# Mutations in a minibinder against a DUF615 domain-containing protein

The starting design was a 65-residue minibinder that laid two helices against a mostly helical patch of its target, a DUF615 domain-containing protein from Thermodesulfobacteriota.

Target sequence: MSDFISRSEVKRIYKQVEELAREVADLSDKELKSFPGGPVIHEEILATRGLKGGSRKRQIKYLAKVLRQGPLEEMYLFVTNRKGSNLHAKKQFHEAERLRDTLINEAMEVYQECLMEQIPFEPDWESDFIREIISEHPNINEKELRQVVYQYVKTHYKFHYRELFRMMKAAVELKERIEKNS

Starting design: MTPEQKARQRFLQREYRRRRRDLRNAQRKLRQAGPGDTDDRRYYRNAIRRLRKIMGTAQRQLMQL

Predicted starting complex, target first:
Amino acid sequence: MSDFISRSEVKRIYKQVEELAREVADLSDKELKSFPGGPVIHEEILATRGLKGGSRKRQIKYLAKVLRQGPLEEMYLFVTNRKGSNLHAKKQFHEAERLRDTLINEAMEVYQECLMEQIPFEPDWESDFIREIISEHPNINEKELRQVVYQYVKTHYKFHYRELFRMMKAAVELKERIEKNS
Amino acid sequence: MTPEQKARQRFLQREYRRRRRDLRNAQRKLRQAGPGDTDDRRYYRNAIRRLRKIMGTAQRQLMQL
């Protein structure tokens, strides 16, 4: 579709790979043995381990350059599946935000439809998205989820907004724990 | 030459060219570092040694194809 990437997007990608470089620099020996990327990337990760201060910052930037020339998707997937990863935590956070905001948007649309049709807004509307959420995250209590988003739409009270996020975040974390064990 | 060998050849050639650029950059940085920049000079000397090793390995592997 488009071969053009904006200056803002290039900068974002470079920053993302620099974060990847900081994380792979801290891989254990066991993790490094399994890390995709091949021997050149392996050697540059090892060279980073012995560095401190300015030299380490310089090497991290160089490692990021080498990583951009390697199998980025495989390397990123490896790192985001690490327990305790900063990139992993960011990925979970954004997924929880996506689920929360999508559900709120759907509920707001249903609420507006109910107003226009002059019918009561209730937490029991038919939802393909909620069905998908429960399928992917069976430990979420559907009734509780519906009630919390219903209350948020009716009141706009930030407490409910935060509660939705907590529910989604817990579900995303649990799903990944289960997938790691399979 | 097999398709796998051709793909390996292109990969090694690309790696060699990329590391050669990095080597030239590290050599320039070492020349620009002052005598008092002990940490910088050590960093670039070590980077140059590492890059020469990597490039030598790539070249030997190309010769075996």

On the binder's first helix, R18 and R19 met target Q69, while D22 engaged target Y62 and K65. On its second helix, D40, Y43 and Y44 gathered around target R58, and R50 and K53 paired with target E44 and E43, respectively. All structures and outcomes here were computed, and none was tested in the laboratory. Each variant was made from the best design so far, called the parent.

1. D22G/D39P removed two binder aspartates. D22 had packed against and hydrogen-bonded to target Y62 and formed a salt bridge with target K65, whereas D39 only grazed target S55. The predicted effect was negative. The variant could not be placed reliably on the target. Lost D22 contacts or a helix disturbed by glycine or proline could have been responsible.

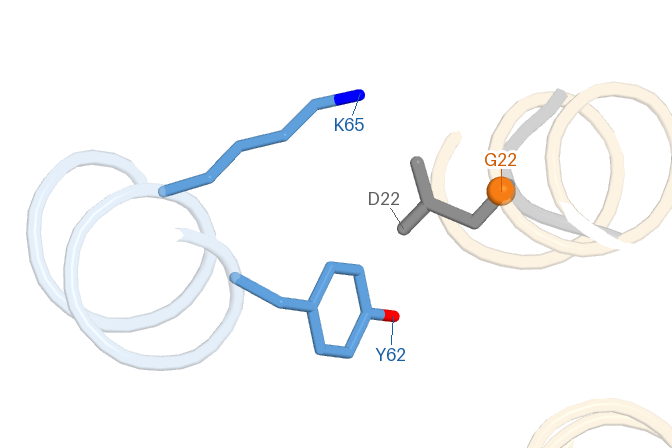
D22G laid onto the parent's pose, with the old side chain in gray, the new residue in orange, and target Y62 and K65 in blue. The close-ups each come from a single predicted structure, whose polar contacts are dashed; the text goes by what most predictions agree on, which may be fewer bonds.

2. Y44M/L51Y altered the second helix, where Y44 had lain against target R58 and hydrogen-bonded to it, and binder L51 had brushed target Y62. The modelled interaction got weaker, and no dependable pose emerged. Losing a ring at 44 or crowding one in at 51 may have hurt, but the two effects could not be separated.

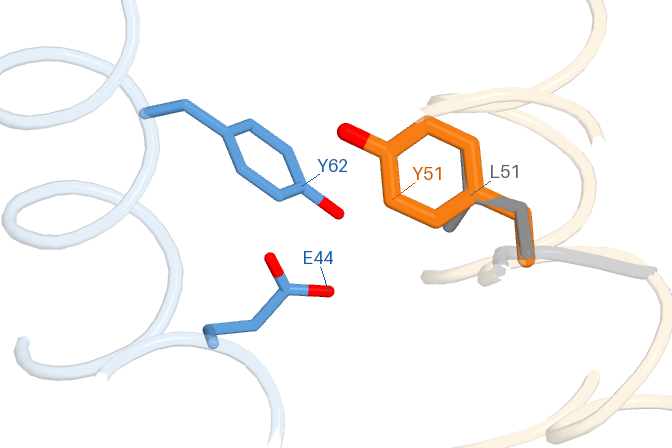
L51Y laid onto the parent's pose, with target E44 and Y62.

3. D40W/Y43T replaced an aspartate that formed a salt bridge with target R58, and a tyrosine that rested on target L51, R58 and Q59 and hydrogen-bonded to the last. The pair had a negative predicted effect and left the binder's position uncertain. Tryptophan lacks the charge and threonine the broad ring, so either mutation could have loosened the hold around R58.

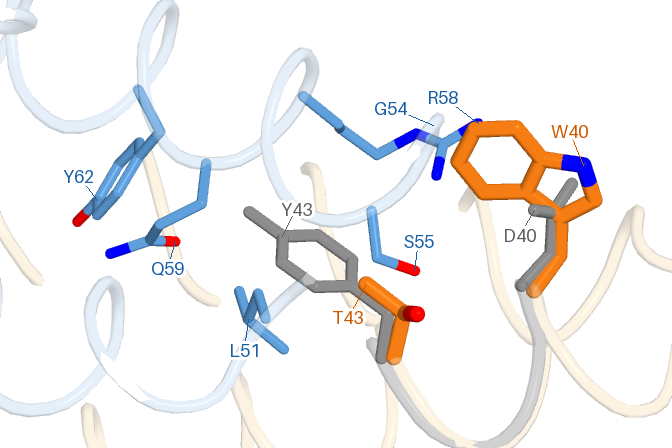
Y43T and D40W laid onto the parent's pose, with target L51, G54, S55, R58, Q59 and Y62.

4. R50Y exchanged a second-helix arginine that had a salt bridge to target E44, packing against E44 and A47, and a hydrogen bond to Q59. The predicted effect was about neutral, and the parent stayed. The pose shifted, however, putting binder Y50 against target M108 and H156 and binder Y43 against target Y152. These contacts may have offset those lost, so the tie did not show that tyrosine could do arginine's job.

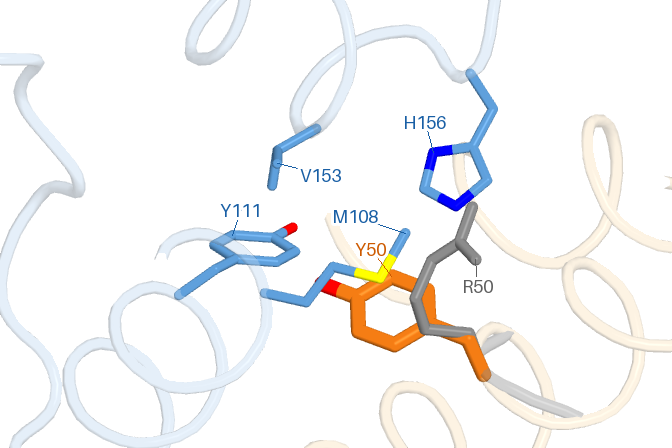
R50Y with the parent laid onto the new pose, beside target M108, Y111, V153 and H156.

5. Y43D changed only the binder tyrosine lying across target L51, R58 and Q59. The modelled interaction weakened, with no trustworthy placement of the binder. An acid might seem a good partner for R58, but this position probably needed a large ring to cover the leucine and the neighboring side-chain stems, which neither aspartate nor threonine supplies.

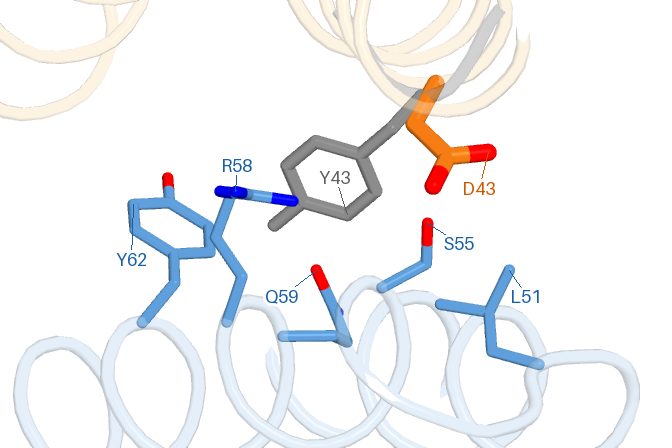
Y43D laid onto the parent's pose, with target L51, S55, R58, Q59 and Y62.

6. R18L substituted leucine for a first-helix arginine that leaned on target Q69. The predicted effect was positive, and this variant became the parent. L18 still packed against Q69, in a shifted pose. Leucine may have offered that packing with less flexibility and no charge to accommodate.

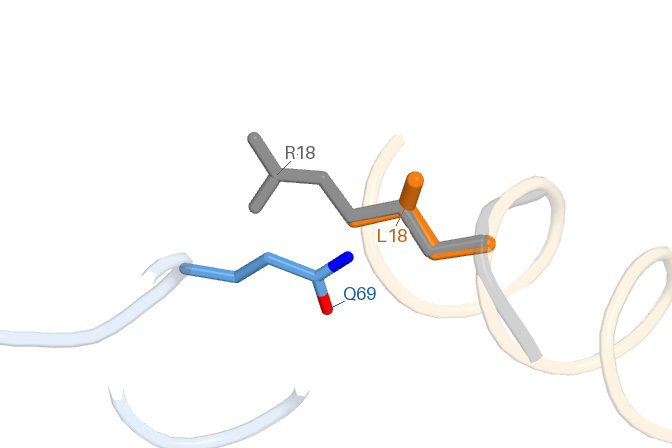
R18L beside target Q69.

7. L18T put threonine in place of the leucine resting on target Q69. The modelled interaction grew weaker, so leucine was kept. T18 made only glancing contact with Q69, probably because its side chain is shorter. Threonine is also less suited to a helix.

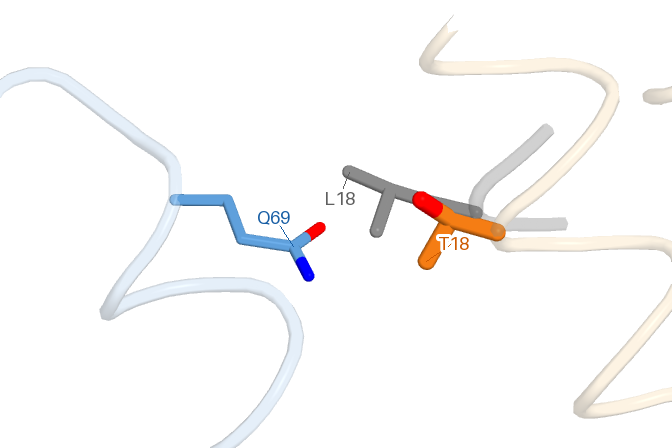
L18T beside target Q69.

8. Y44H swapped the binder tyrosine that packed against and hydrogen-bonded to target R58 for a smaller ring. The predicted effect was strongly negative, and the complex had no reliable arrangement. Histidine likely gave the arginine a poorer surface to lie on, a reading consistent with the earlier variant containing Y44M.

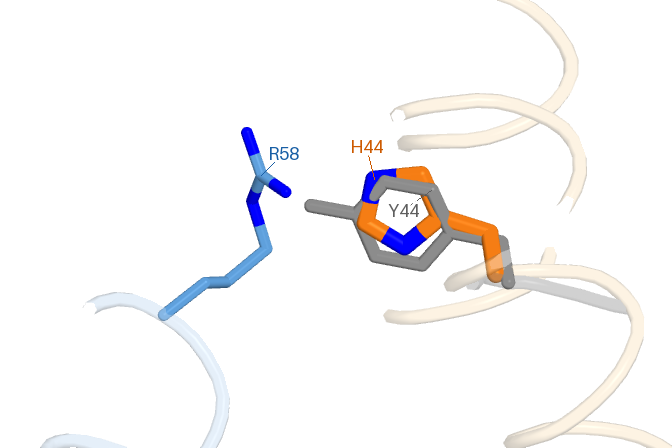
Y44H beside target R58.

9. D22G, this time alone, removed the first-helix side chain that engaged target Y62 and K65. The strength of the modelled interaction hardly changed, and the parent was retained. G22 had no lasting target contact, and the binder adopted a different pose. The aspartate therefore seemed to help specify where the binder sat, although another arrangement could fare as well without it.

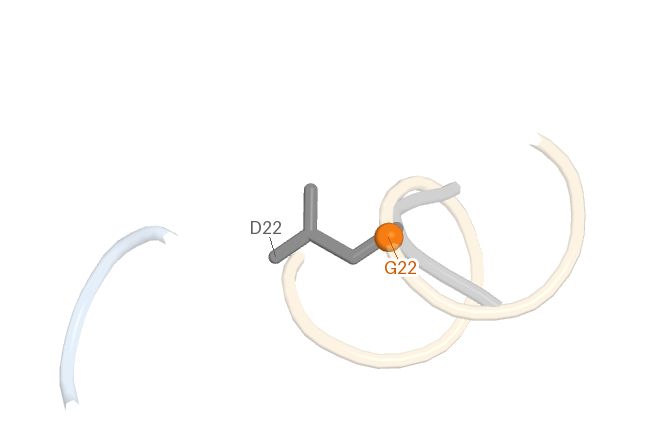
D22G with the parent laid onto the new pose, and no target residue near enough to draw.

10. R50F/K53I made two second-helix positions hydrophobic. R50 had paired with target E44 and contacted A47 and Q59, while K53 had paired with target E43. The modelled interaction became much weaker, leaving no credible pose. Removing both positive charges opposite these neighboring acids was a likely cause, though neither mutation was tested alone.

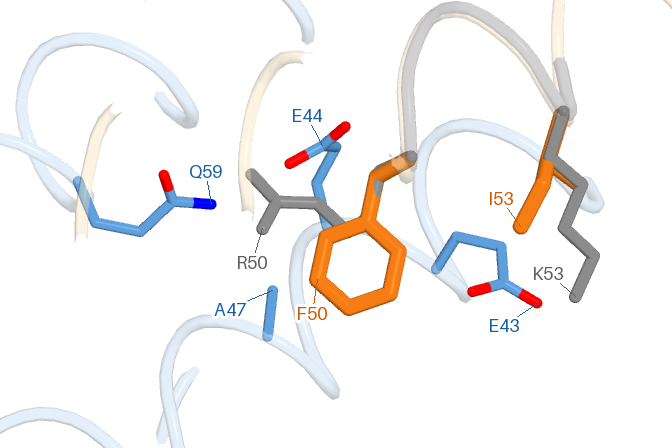
R50F and K53I laid onto the parent's pose, with target E43, E44, A47 and Q59.

11. K53R replaced the binder lysine paired with target E43 by another basic residue. The predicted effect was essentially neutral, so the parent stood. R53 kept the salt bridge, and binder R50 gained packing against target E44. Either positive side chain apparently served E43 about equally well.

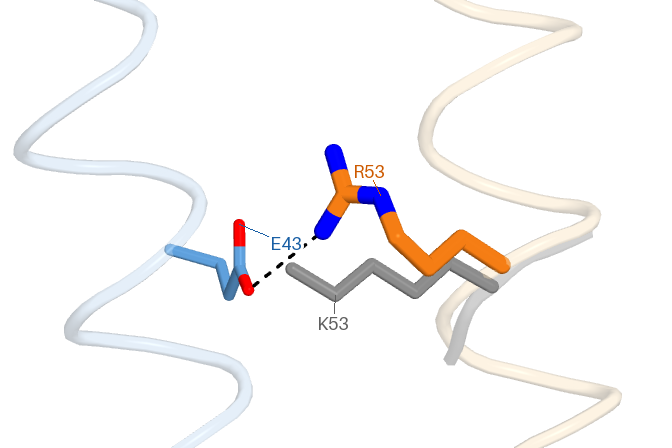
K53R beside target E43.

12. N25E/K53R combined the same exchange opposite target E43 with a mutation of first-helix N25, which had no consistent target contact. The modelled interaction got stronger, and both mutations were carried forward. R53 again paired with E43 and binder R50 again gained packing on target E44, while E25 found no steady partner. Since K53R alone had been neutral, the gain seemed to depend on N25E, but the contacts did not explain it.

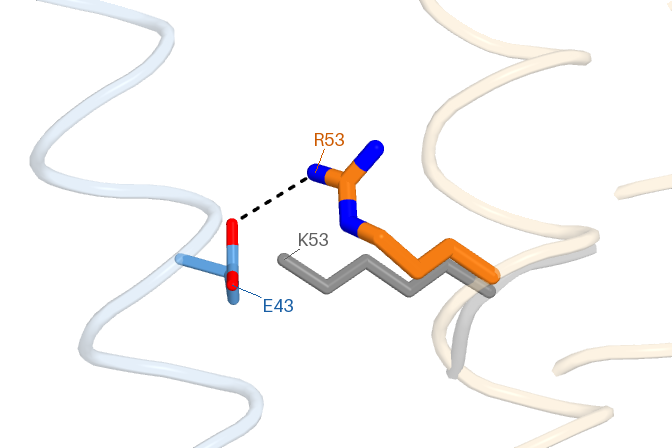
The K53R mutation of N25E/K53R, beside target E43.

13. D22E lengthened the binder acid that met target Y62 and K65 by one methylene group. The predicted effect was large and negative. The binder took a different pose, in which E22 only skimmed target K154, T155 and H156. As with glycine, replacing aspartate displaced the binder, suggesting that the original site depended on its exact reach. Why glutamate fared so much worse than glycine was unclear.

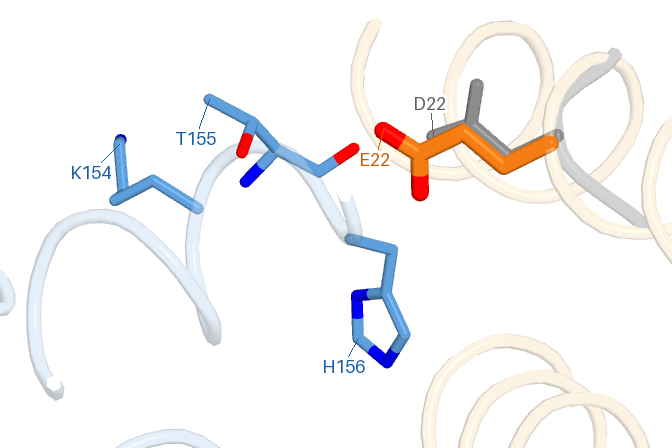
D22E with the parent laid onto the new pose, beside target K154, T155 and H156.

14. A47L enlarged a second-helix alanine that had made no steady contact with the target. The modelled interaction strengthened, giving a new parent. L47 packed against target Y62, probably filling space that alanine left open. Binder Y44 lost its hydrogen bond to target R58, which suggested that its ring mattered more than that bond.

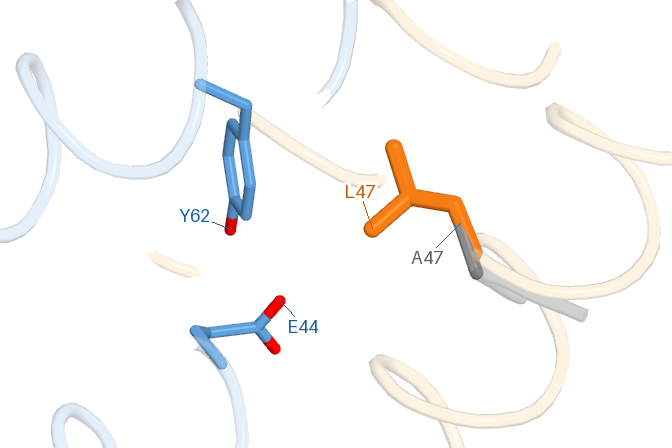
A47L with target E44 and Y62.

15. I54Y introduced tyrosine where a second-helix isoleucine had rested on target V40. The predicted effect was positive, and the mutation was kept. Y54 spread across target V40, E43 and E44 and hydrogen-bonded to E44, while binder R19 gained a hydrogen bond to target Y62. Tyrosine plausibly suited this mixed surface by offering a ring to the valine and a hydroxyl to the acid.

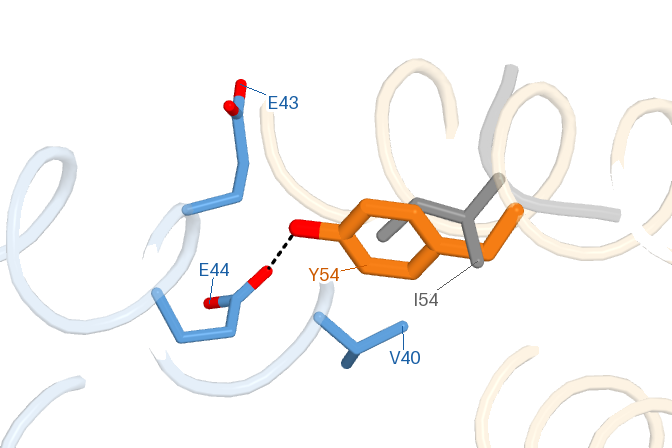
I54Y with target V40, E43 and E44.

The best design overall carried R18L/N25E/A47L/K53R/I54Y. Its modelled interaction was far stronger than that of the starting design, and its interface was predicted with confidence.

Final design: MTPEQKARQRFLQREYRLRRRDLREAQRKLRQAGPGDTDDRRYYRNLIRRLRRYMGTAQRQLMQL

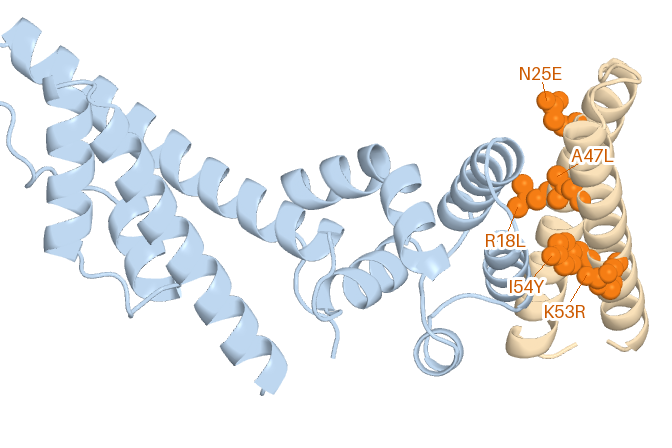
The final complex, with the target in pale blue, the binder in pale orange, and side chains that differ from the start as orange spheres.

Against this target, the predictions favored a second helix that combined matched charges with broad packing surfaces. Around target R58, that meant an acid at binder position 40 and tyrosines at 43 and 44. Opposite target E44 and E43, it meant arginine at 50 and lysine or arginine at 53. Leucine at 47 reached target Y62, and tyrosine at 54 covered the boundary between target V40 and the acids.

On the first helix, the predictions favored leucine at 18 against target Q69 and aspartate at 22 to hold the pose at target Y62 and K65. Binder R19 hydrogen-bonded to Y62 and Q69, and binder R14 to the backbone of Q69, though neither arginine was varied. Glutamate at 25 appeared helpful alongside R53 without a steady contact of its own. The predictions argued against shrinking the side chains at 18, 43 or 44, lengthening the acid at 22, or making both 50 and 53 hydrophobic.